# Fitting a helical minibinder to RimM

The surface covered by this binder combines a hydrophobic stretch of strands and short helices with polar loops and a charged rim. It belongs to ribosome maturation factor RimM from Aureispira, and the sequence shown may be one domain of that protein.

Target: MEYIEIGKIKKPHGLNGELKGTIDERFWGDVAKVDAFFVEQRGEKAPFFIEDLRGTETLILKFEDIDTKEDASLLTNKRLYLRRQDISLSEEEINDTGLEYSFLEGYTLKEEEAGRVGTIQYVDEYPQQEMATVDTGTKEILIPLRAAWIIDVDKNEKLVTMSLPEGLLDI

Starting binder: QSLESLSPSEREELLEFLQEMLEGVIQYFEDEYGDDFTKEDVERYLRDEMPQYYEYFRDLIDEYFQ

Modelled complex:
């Protein structure tokens, strides 16, 4: 089963299980037609059935069986997926994220002096810059993706080489 | 202290980056909320979204909201 990331849960909204989140606008039409979102839990995509969904750029989302702020808190910062079969877009449209560096997902990140850092799992928009979530094998770390810090991109080897400020990887 | 193992030029470069990052977060709050946000709102955002950097922002945040 192929799953496509369409958005992210940000935080609880209120006391009754609602959540704030975002859905990429490319998928708004498909989202209106589905009865569940998928959320990754422990390496698997689990369905969460939609009870209510409102808003546009900032969505307020209520899932069935998520009824308290405590329940909602367990879903904070989780990514939202749809099955590929529930998405009307072409592969080209799905891959047109609008982010400058999203193509680096799956790449190995190497620092010029420190060597291999890890694998880029996600690229997301943060205030003023895109950031990579990098899996080092032992933890996940956030690395800013700035043009001035990117030394080389090897698309054949899926390797990005960066020159990071000294000490950044140790904080 | 946490930066003391770096040379002066290395420390300056890292602090400049942290300053720029904090200014971006503050601008994000100003754009989204105008005057309707607090120092605690910014601190919470940084702890939740950028925990690896938060310790190094703390003094900068205090200075900014002075």
């Amino acid at each position: 089963m192929e799953y496509i990331e369409i958005g992210k849960i940000k935080k609880p909204h209120g006391l009754n299980g609602e959540l704030k989140g975002t859905i990429d606008e490319r998928f708004w039409g498909d989202v209106a037609k589905v009865d569940a979102f998928f959320v990754e839990q422990r390496g698997e995509k689990a369905p969460f059935f939609i009870e209510d969904l409102r808003g546009t750029e900032t969505l307020i989302l209520k899932f069935e069986d998520i009824d308290t702020k405590e329940d909602a808190s367990l879903l904070t910062n989780k990514r939202l997926y749809l099955r590929r079969q529930d998405i009307s877009l072409s592969e080209e449209e799905i891959n047109d994220t609008g982010l400058e560096y999203s193509f680096l997902e799956g790449y190995t990140l190497k620092e010029e002096e420190a060597g291999r850092v890890g694998t880029i799992q996600y690229v997301d928009e943060y205030p003023q810059q895109e950031m990579a979530t990098v899996d080092t094998g032992t933890k996940e770390i956030l690395i800013p993706l700035r043009a001035a810090w990117i030394i080389d991109v090897d698309k054949n080897e899926k390797l990005v080489t960066m020159s990071l400020p000294e000490g950044l990887l140790d904080i | 202290q946490s930066l003391e193992s770096l040379s002066p030029s290395e420390r300056e470069e890292l602090l400049e980056f942290l300053q720029e990052m904090l200014e971006g977060v503050i601008q994000y709050f100003e754009d989204e909320y105008g005057d309707d946000f607090t120092k605690e709102d910014v601190e919470r955002y940084l702890r939740d979204e950028m925990p690896q950097y938060y310790e190094y922002f703390r003094d900068l945040i205090d200075e900014y909201f002075q």

No binding is measured here: every structure is computed, and every outcome is inferred from those models.

The binder has three helices and 66 residues, so higher residue numbers always belong to the target; lower ones are the binder's unless marked otherwise. Helix 1 lays Leu14 against target Leu168 and Phe17 against target Pro144, Arg146, Trp149 and Leu168, while helix 3 meets the strand around target Leu142. Each round mutates the parent, the best design so far, and its mutations carry forward only if predicted affinity rises.

## The three helices against the target

Round 1 tests E23S/E49D. Glu23 has no stable partner, and Glu49 grazes target Lys8, Asn77, Tyr126 and Leu142. Predicted affinity is essentially unchanged. Ser23 remains free and Asp49 still brushes Tyr126 and Leu142, suggesting that these peripheral sites tolerate shorter side chains.

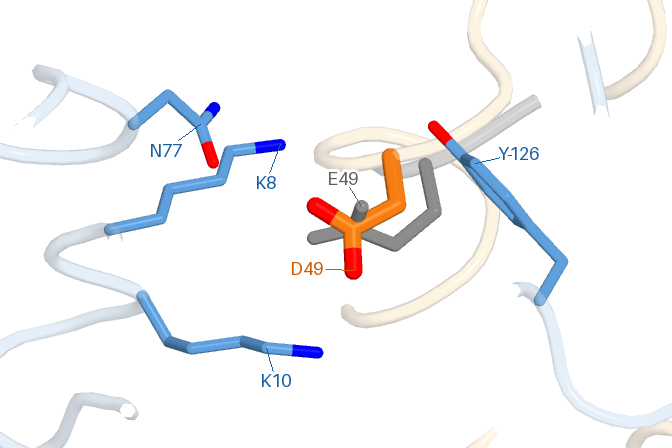
E49D is shown with the old side chain in gray, the new one in orange, and target Lys8, Lys10, Asn77 and Tyr126 in blue. In every panel, a dashed line is a polar contact in that particular model; only those that persist from model to model count as bonds in the text.

Round 2 makes Q27S/Y53V. Gln27 skims Gln128, whereas Tyr53 hydrogen-bonds to the Leu142 backbone and rests against Leu168 and Ile171. Predicted affinity decreases, and no reliable binding mode emerges. Valine lacks tyrosine's reach and hydroxyl, a plausible cause, although Q27S may contribute.

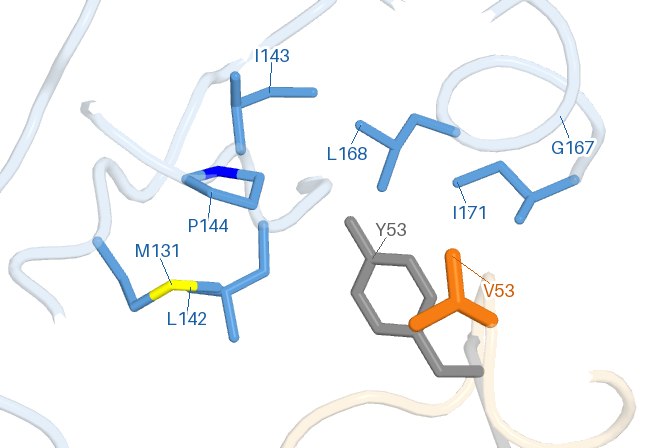
Y53V with target Leu142, Pro144, Leu168 and Ile171.

In round 3, E10Y/E20D replaces Glu10, which lies against the like-charged Glu166, and Glu20, which forms a salt bridge with Arg146. Predicted affinity holds level. The binder shifts, Tyr10 meets Pro165 and Asp20 keeps the bridge. Phe17 trades Leu168 for Met131, so gains and losses may cancel.

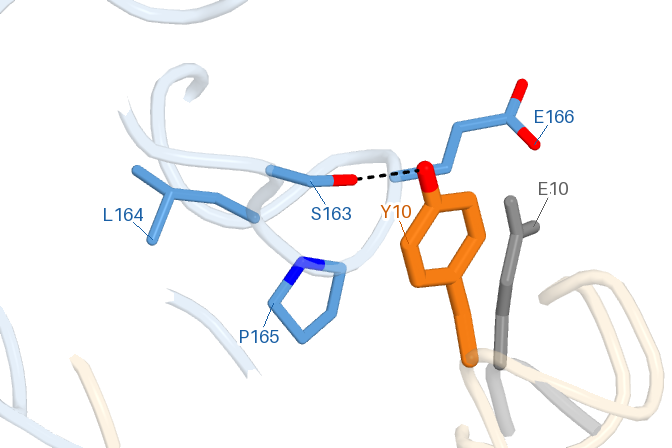
E10Y near target Pro165 and Glu166, with the parent overlaid on the new pose.

Round 4 introduces E16A at a helix 1 glutamate with no lasting target contact. Predicted affinity increases, making this the parent. Ala16 has no partner either, but Leu14 gains Gly167, Asp48 meets Asn77 and Asp41 pairs with target Lys11, while Glu13 leaves Pro165. The benefit is probably indirect, perhaps through alanine's preference for helices.

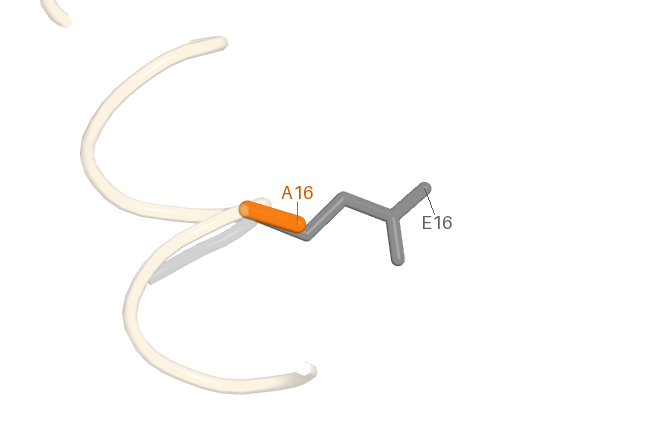
E16A, with the parent overlaid on the new pose.

Round 5 tries L14W/D59E. Leu14 sits against Gly167 and Leu168; Asp59, in helix 3, has no regular partner. The variant has lower predicted affinity. Trp14 contacts Pro165 and Leu168 and hydrogen-bonds to the Glu166 backbone, but Phe17 loses Leu168, and Glu32 and Tyr33 lose target Lys10. Accommodating the indole may disturb this parent's fit, though D59E is not ruled out.

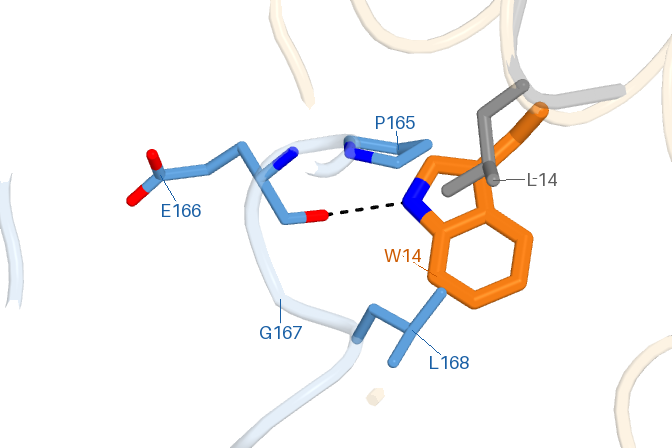
L14W beside the target segment from Pro165 to Leu168, with the parent overlaid.

Round 6 combines Y33H/F37H/Y53A. Tyr33 leans on target Lys10 and Lys11, Phe37 grazes the latter, and Tyr53 engages Leu142, Leu168 and Ile171. Predicted affinity is far lower, and the binder cannot be placed with confidence. As in round 2, losing Tyr53 is a likely contributor, but the mutations cannot be separated.

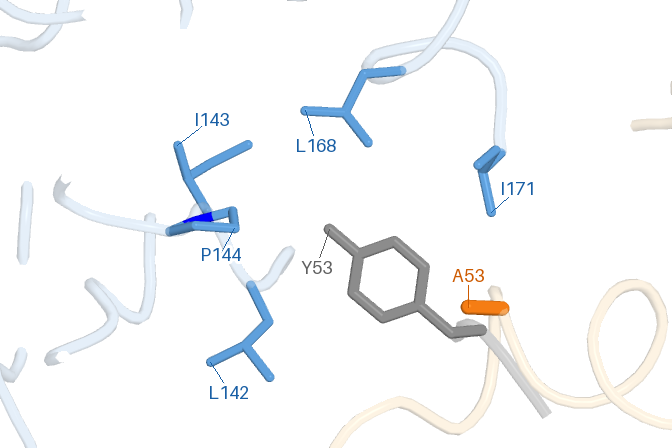
Y53A laid onto the parent's pose, near target Leu142, Leu168 and Ile171.

## The polar rim and the face of helix 1

Round 7 makes L18R/R44E. Leu18 lightly touches Ile171, while Arg44 in helix 2 contacts Thr76 and hydrogen-bonds to the Ser73 backbone. Predicted affinity decreases. Neither replacement holds a contact, and Tyr33 leaves target Lys10 and Lys11. Glutamate cannot donate arginine's hydrogen bond, and a charge may be unwelcome at position 18.

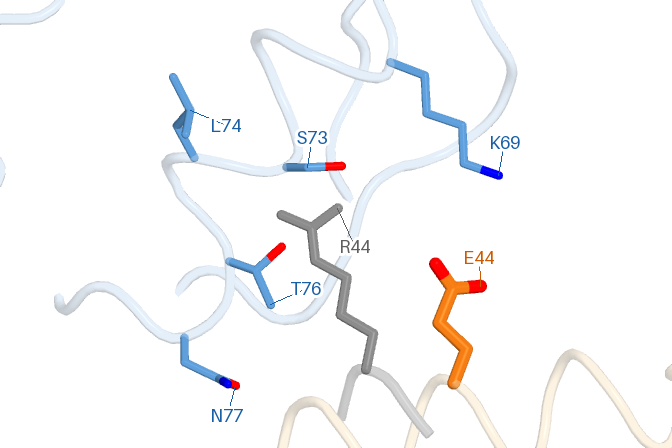
R44E near target Ser73, Thr76 and Asn77.

In round 8, M21S shortens a helix 1 methionine that rests on Met131. Predicted affinity is lower. Ser21 hydrogen-bonds to Gln128 and Gln129, but Leu14 loses Gly167 and Leu168, and Phe17 loses Arg146. In this parent, the polar bonds apparently fail to repay the lost packing.

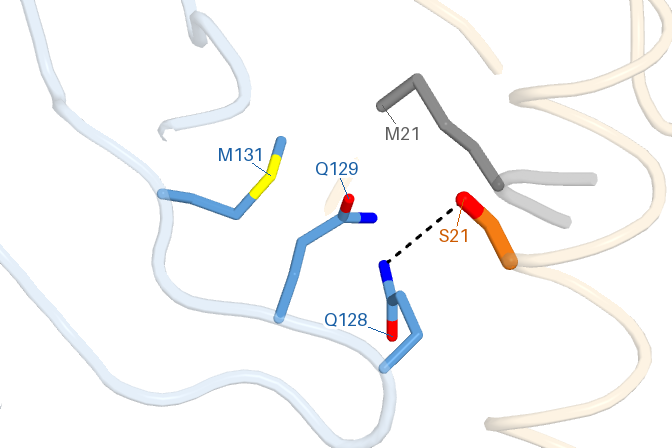
M21S with target Gln128, Gln129 and Met131.

Round 9 applies E10D to the glutamate beside Glu166. There is little change in predicted affinity. Asp10 still touches Glu166, and any relief of charge repulsion seems too small to matter.

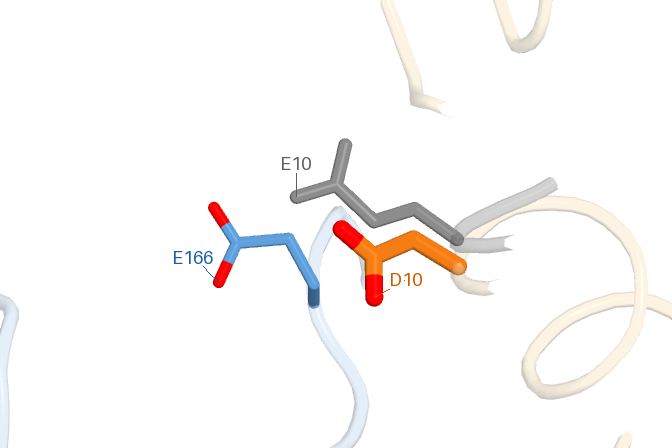
E10D beside target Glu166.

Round 10 tests D36A/D41Y. Both aspartates engage target Lys11, loop residue Asp36 through a backbone hydrogen bond and Asp41 through a salt bridge. Predicted affinity decreases. Neither new residue finds a partner, and Glu32 and Tyr33 let go of target Lys10. Removing negative charge probably weakens attraction to this basic patch.

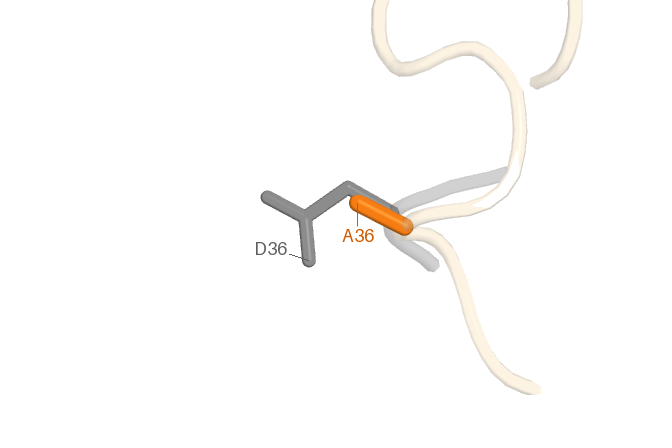
D36A, with the parent overlaid on the new pose.

In round 11, Y33R replaces the ring lying against target Lys10 and Lys11. The result is lower predicted affinity. Arg33 makes no stable contact, and Glu32 and Asp36 lose their bonds to those lysines. Lost packing and repulsion between positive charges are both plausible causes.

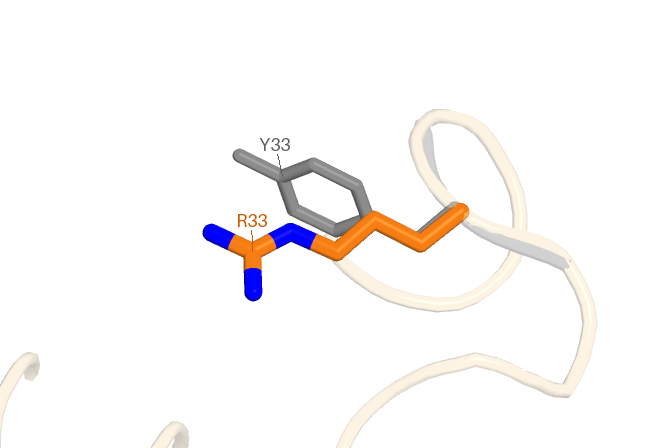
Y33R, with the parent overlaid on the new pose.

## Around the Pro165 and Gln129 regions

Round 12 brings together E10D/L14W/M21S. In the parent, Glu10 touches Glu166, Leu14 touches Gly167 and Leu168, and Met21 touches Met131. Predicted affinity is higher, and all three mutations carry forward.

Asp10 contacts Pro165 and Glu166. Trp14 spreads across Pro165, Gly167, Leu168 and Ile171 and bonds to the Glu166 backbone, while Ser21 hydrogen-bonds to Gln129 and Glu13 to Trp149. None of these mutations improved a design in its earlier round, so their effects appear coupled. Positions 14 and 21 share a helical face, and shrinking one may let the helix settle around a larger residue at the other.

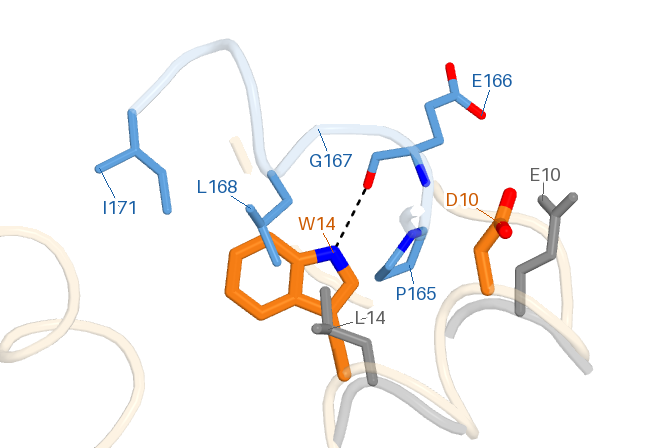
L14W and E10D near target Pro165, Glu166, Leu168 and Ile171, with the parent overlaid.

Round 13 makes E4A/E20M. Glu4, in the N-terminal loop, has no fixed partner; Glu20 pairs with Arg146. Predicted affinity increases, and the variant becomes the parent. Ala4 stays free, while Met20 lies against Gln129, which Phe17 releases. A flexible, nonpolar chain may serve better here than a salt bridge that must compete with water.

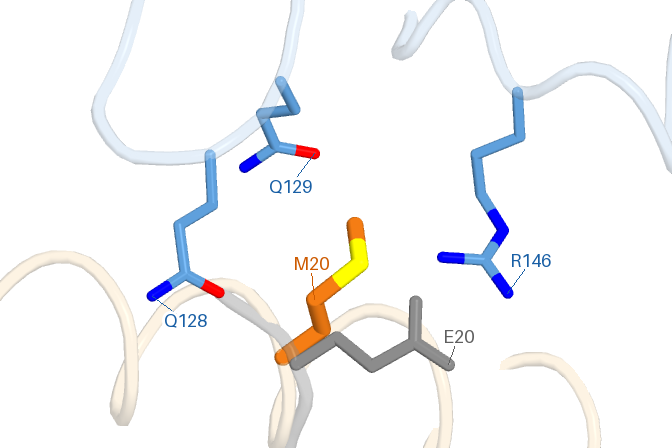
E20M with target Gln128, Gln129 and Arg146.

Round 14 tries M20E/L46Y, changing the methionine on Gln129 and a helix 2 leucine without a target partner. Predicted affinity stays about the same. Glu20 regains Arg146, Tyr46 remains off the target, and Ser21 loses its bond to Gln129. These exchanges may roughly balance.

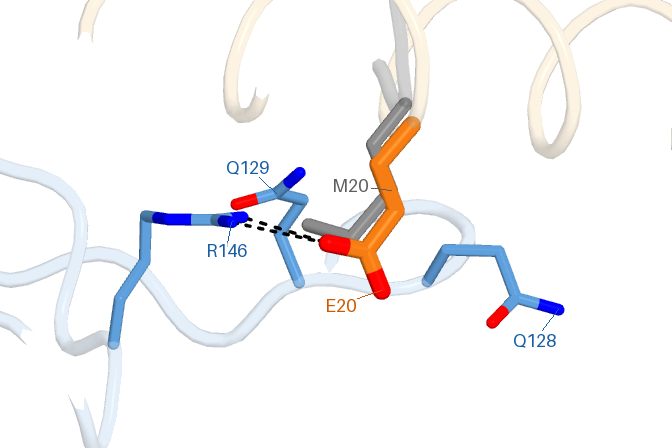
M20E near target Gln128, Gln129 and Arg146.

Round 15 makes M20E alone, again replacing the side chain on Gln129. Predicted affinity is lower. The Arg146 salt bridge returns, but Tyr28 leaves Pro127. Because Ala4 is retained, this comparison supports a benefit from Met20 itself, although round 14 suggests that it depends on context.

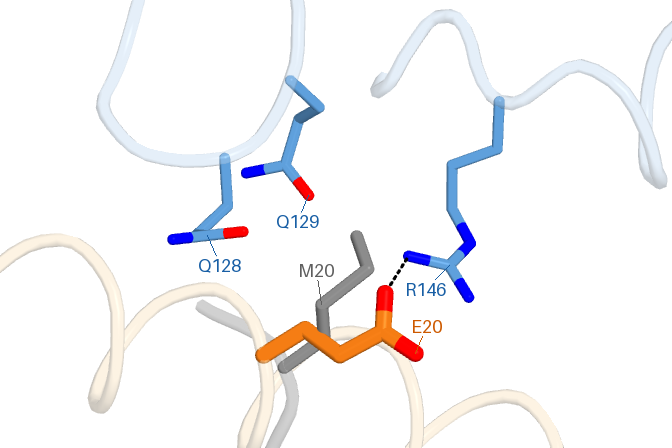
M20E with target Gln128, Gln129 and Arg146.

Round 16 tests W14L/S21F/G24A. Trp14 covers Pro165, Gly167 and Leu168 and bonds to Glu166; Ser21 bonds to Gln129; Gly24 skims Pro127 and Gln128. Predicted affinity decreases. Leu14 keeps only Leu168, although Phe21 reaches Tyr126, Pro127, Gln129 and Met131, and Ala24 settles on Pro127 and Gln128. The added packing seemingly cannot replace the tryptophan and serine pairing.

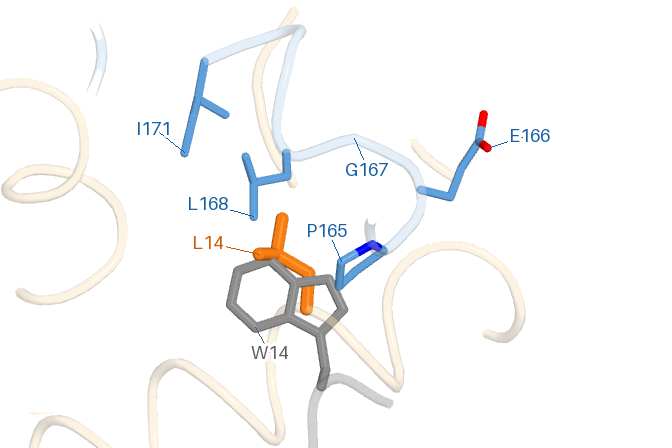
W14L near target Pro165, Glu166, Gly167, Leu168 and Ile171.

Round 17 introduces Q1N/F17K/E23M. Gln1 brushes Glu166 and Gly167, Glu23 brushes Gln128, and Phe17 nestles among Met131, Pro144, Arg146 and Trp149. Predicted affinity decreases sharply, leaving no trustworthy pose. F17K is the likeliest cause, though not isolated, since it brings positive charge to a largely hydrophobic site beside an arginine.

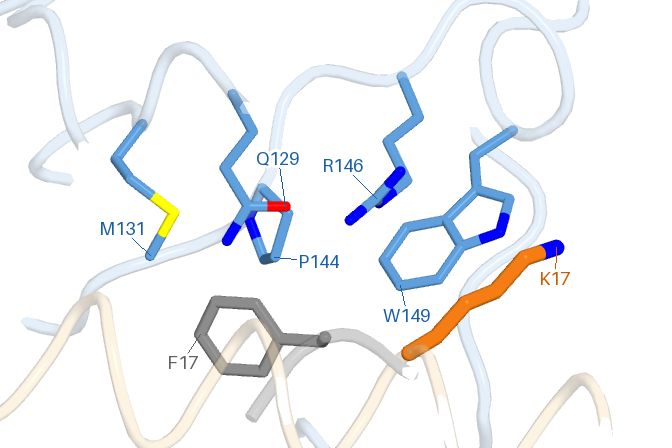
F17K among target Met131, Pro144, Arg146 and Trp149.

In round 18, L46Y alone changes the helix 2 leucine that lacks a target contact. Predicted affinity is comparable to the parent's. Tyr46 also finds no partner. Phe17 gains Gln129 as Met20 and Ser21 lose it, and the contacts do not explain why L46Y appears to offset M20E in round 14.

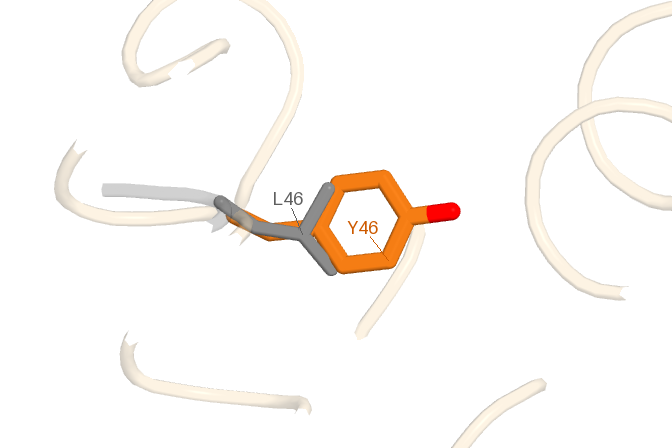
L46Y in close-up.

## The interface as a whole

The best design comes from round 13 and carries E4A/E10D/L14W/E16A/E20M/M21S. Its predicted affinity is far higher than that of the starting binder, and its interface is modelled with confidence.

Final binder: QSLASLSPSDREEWLAFLQMSLEGVIQYFEDEYGDDFTKEDVERYLRDEMPQYYEYFRDLIDEYFQ

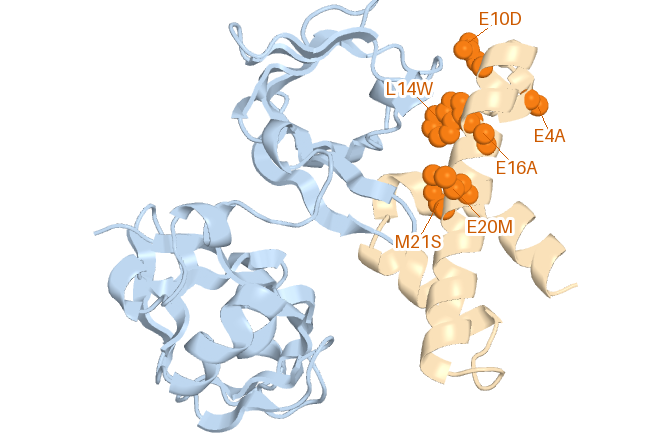
The final complex, with the target in pale blue, the binder in pale orange and the mutated side chains as orange spheres.

The predictions favor an interface built on aromatic side chains. Binder Phe17 occupies the site around target Pro144 and Trp149, and Tyr53 combines packing on Ile171 with a hydrogen bond to the Leu142 backbone, which Gln52 also engages. Tryptophan at position 14 suits the Pro165 loop when accompanied by Asp10 and a small, polar Ser21. Alanine is preferred to glutamate at position 16, as is methionine at position 20 when Leu46 is present.

At the rim, the models favor acidic partners for target Lys10 and Lys11, supplied in the final design by Glu49 and Asp48. They disfavor arginine at position 33, and variants that put a charge at 17, shrink 53 or strip acids from beside the lysines. A new hydrogen bond or salt bridge does not by itself ensure higher predicted affinity, so positions along the face of helix 1 are best judged together.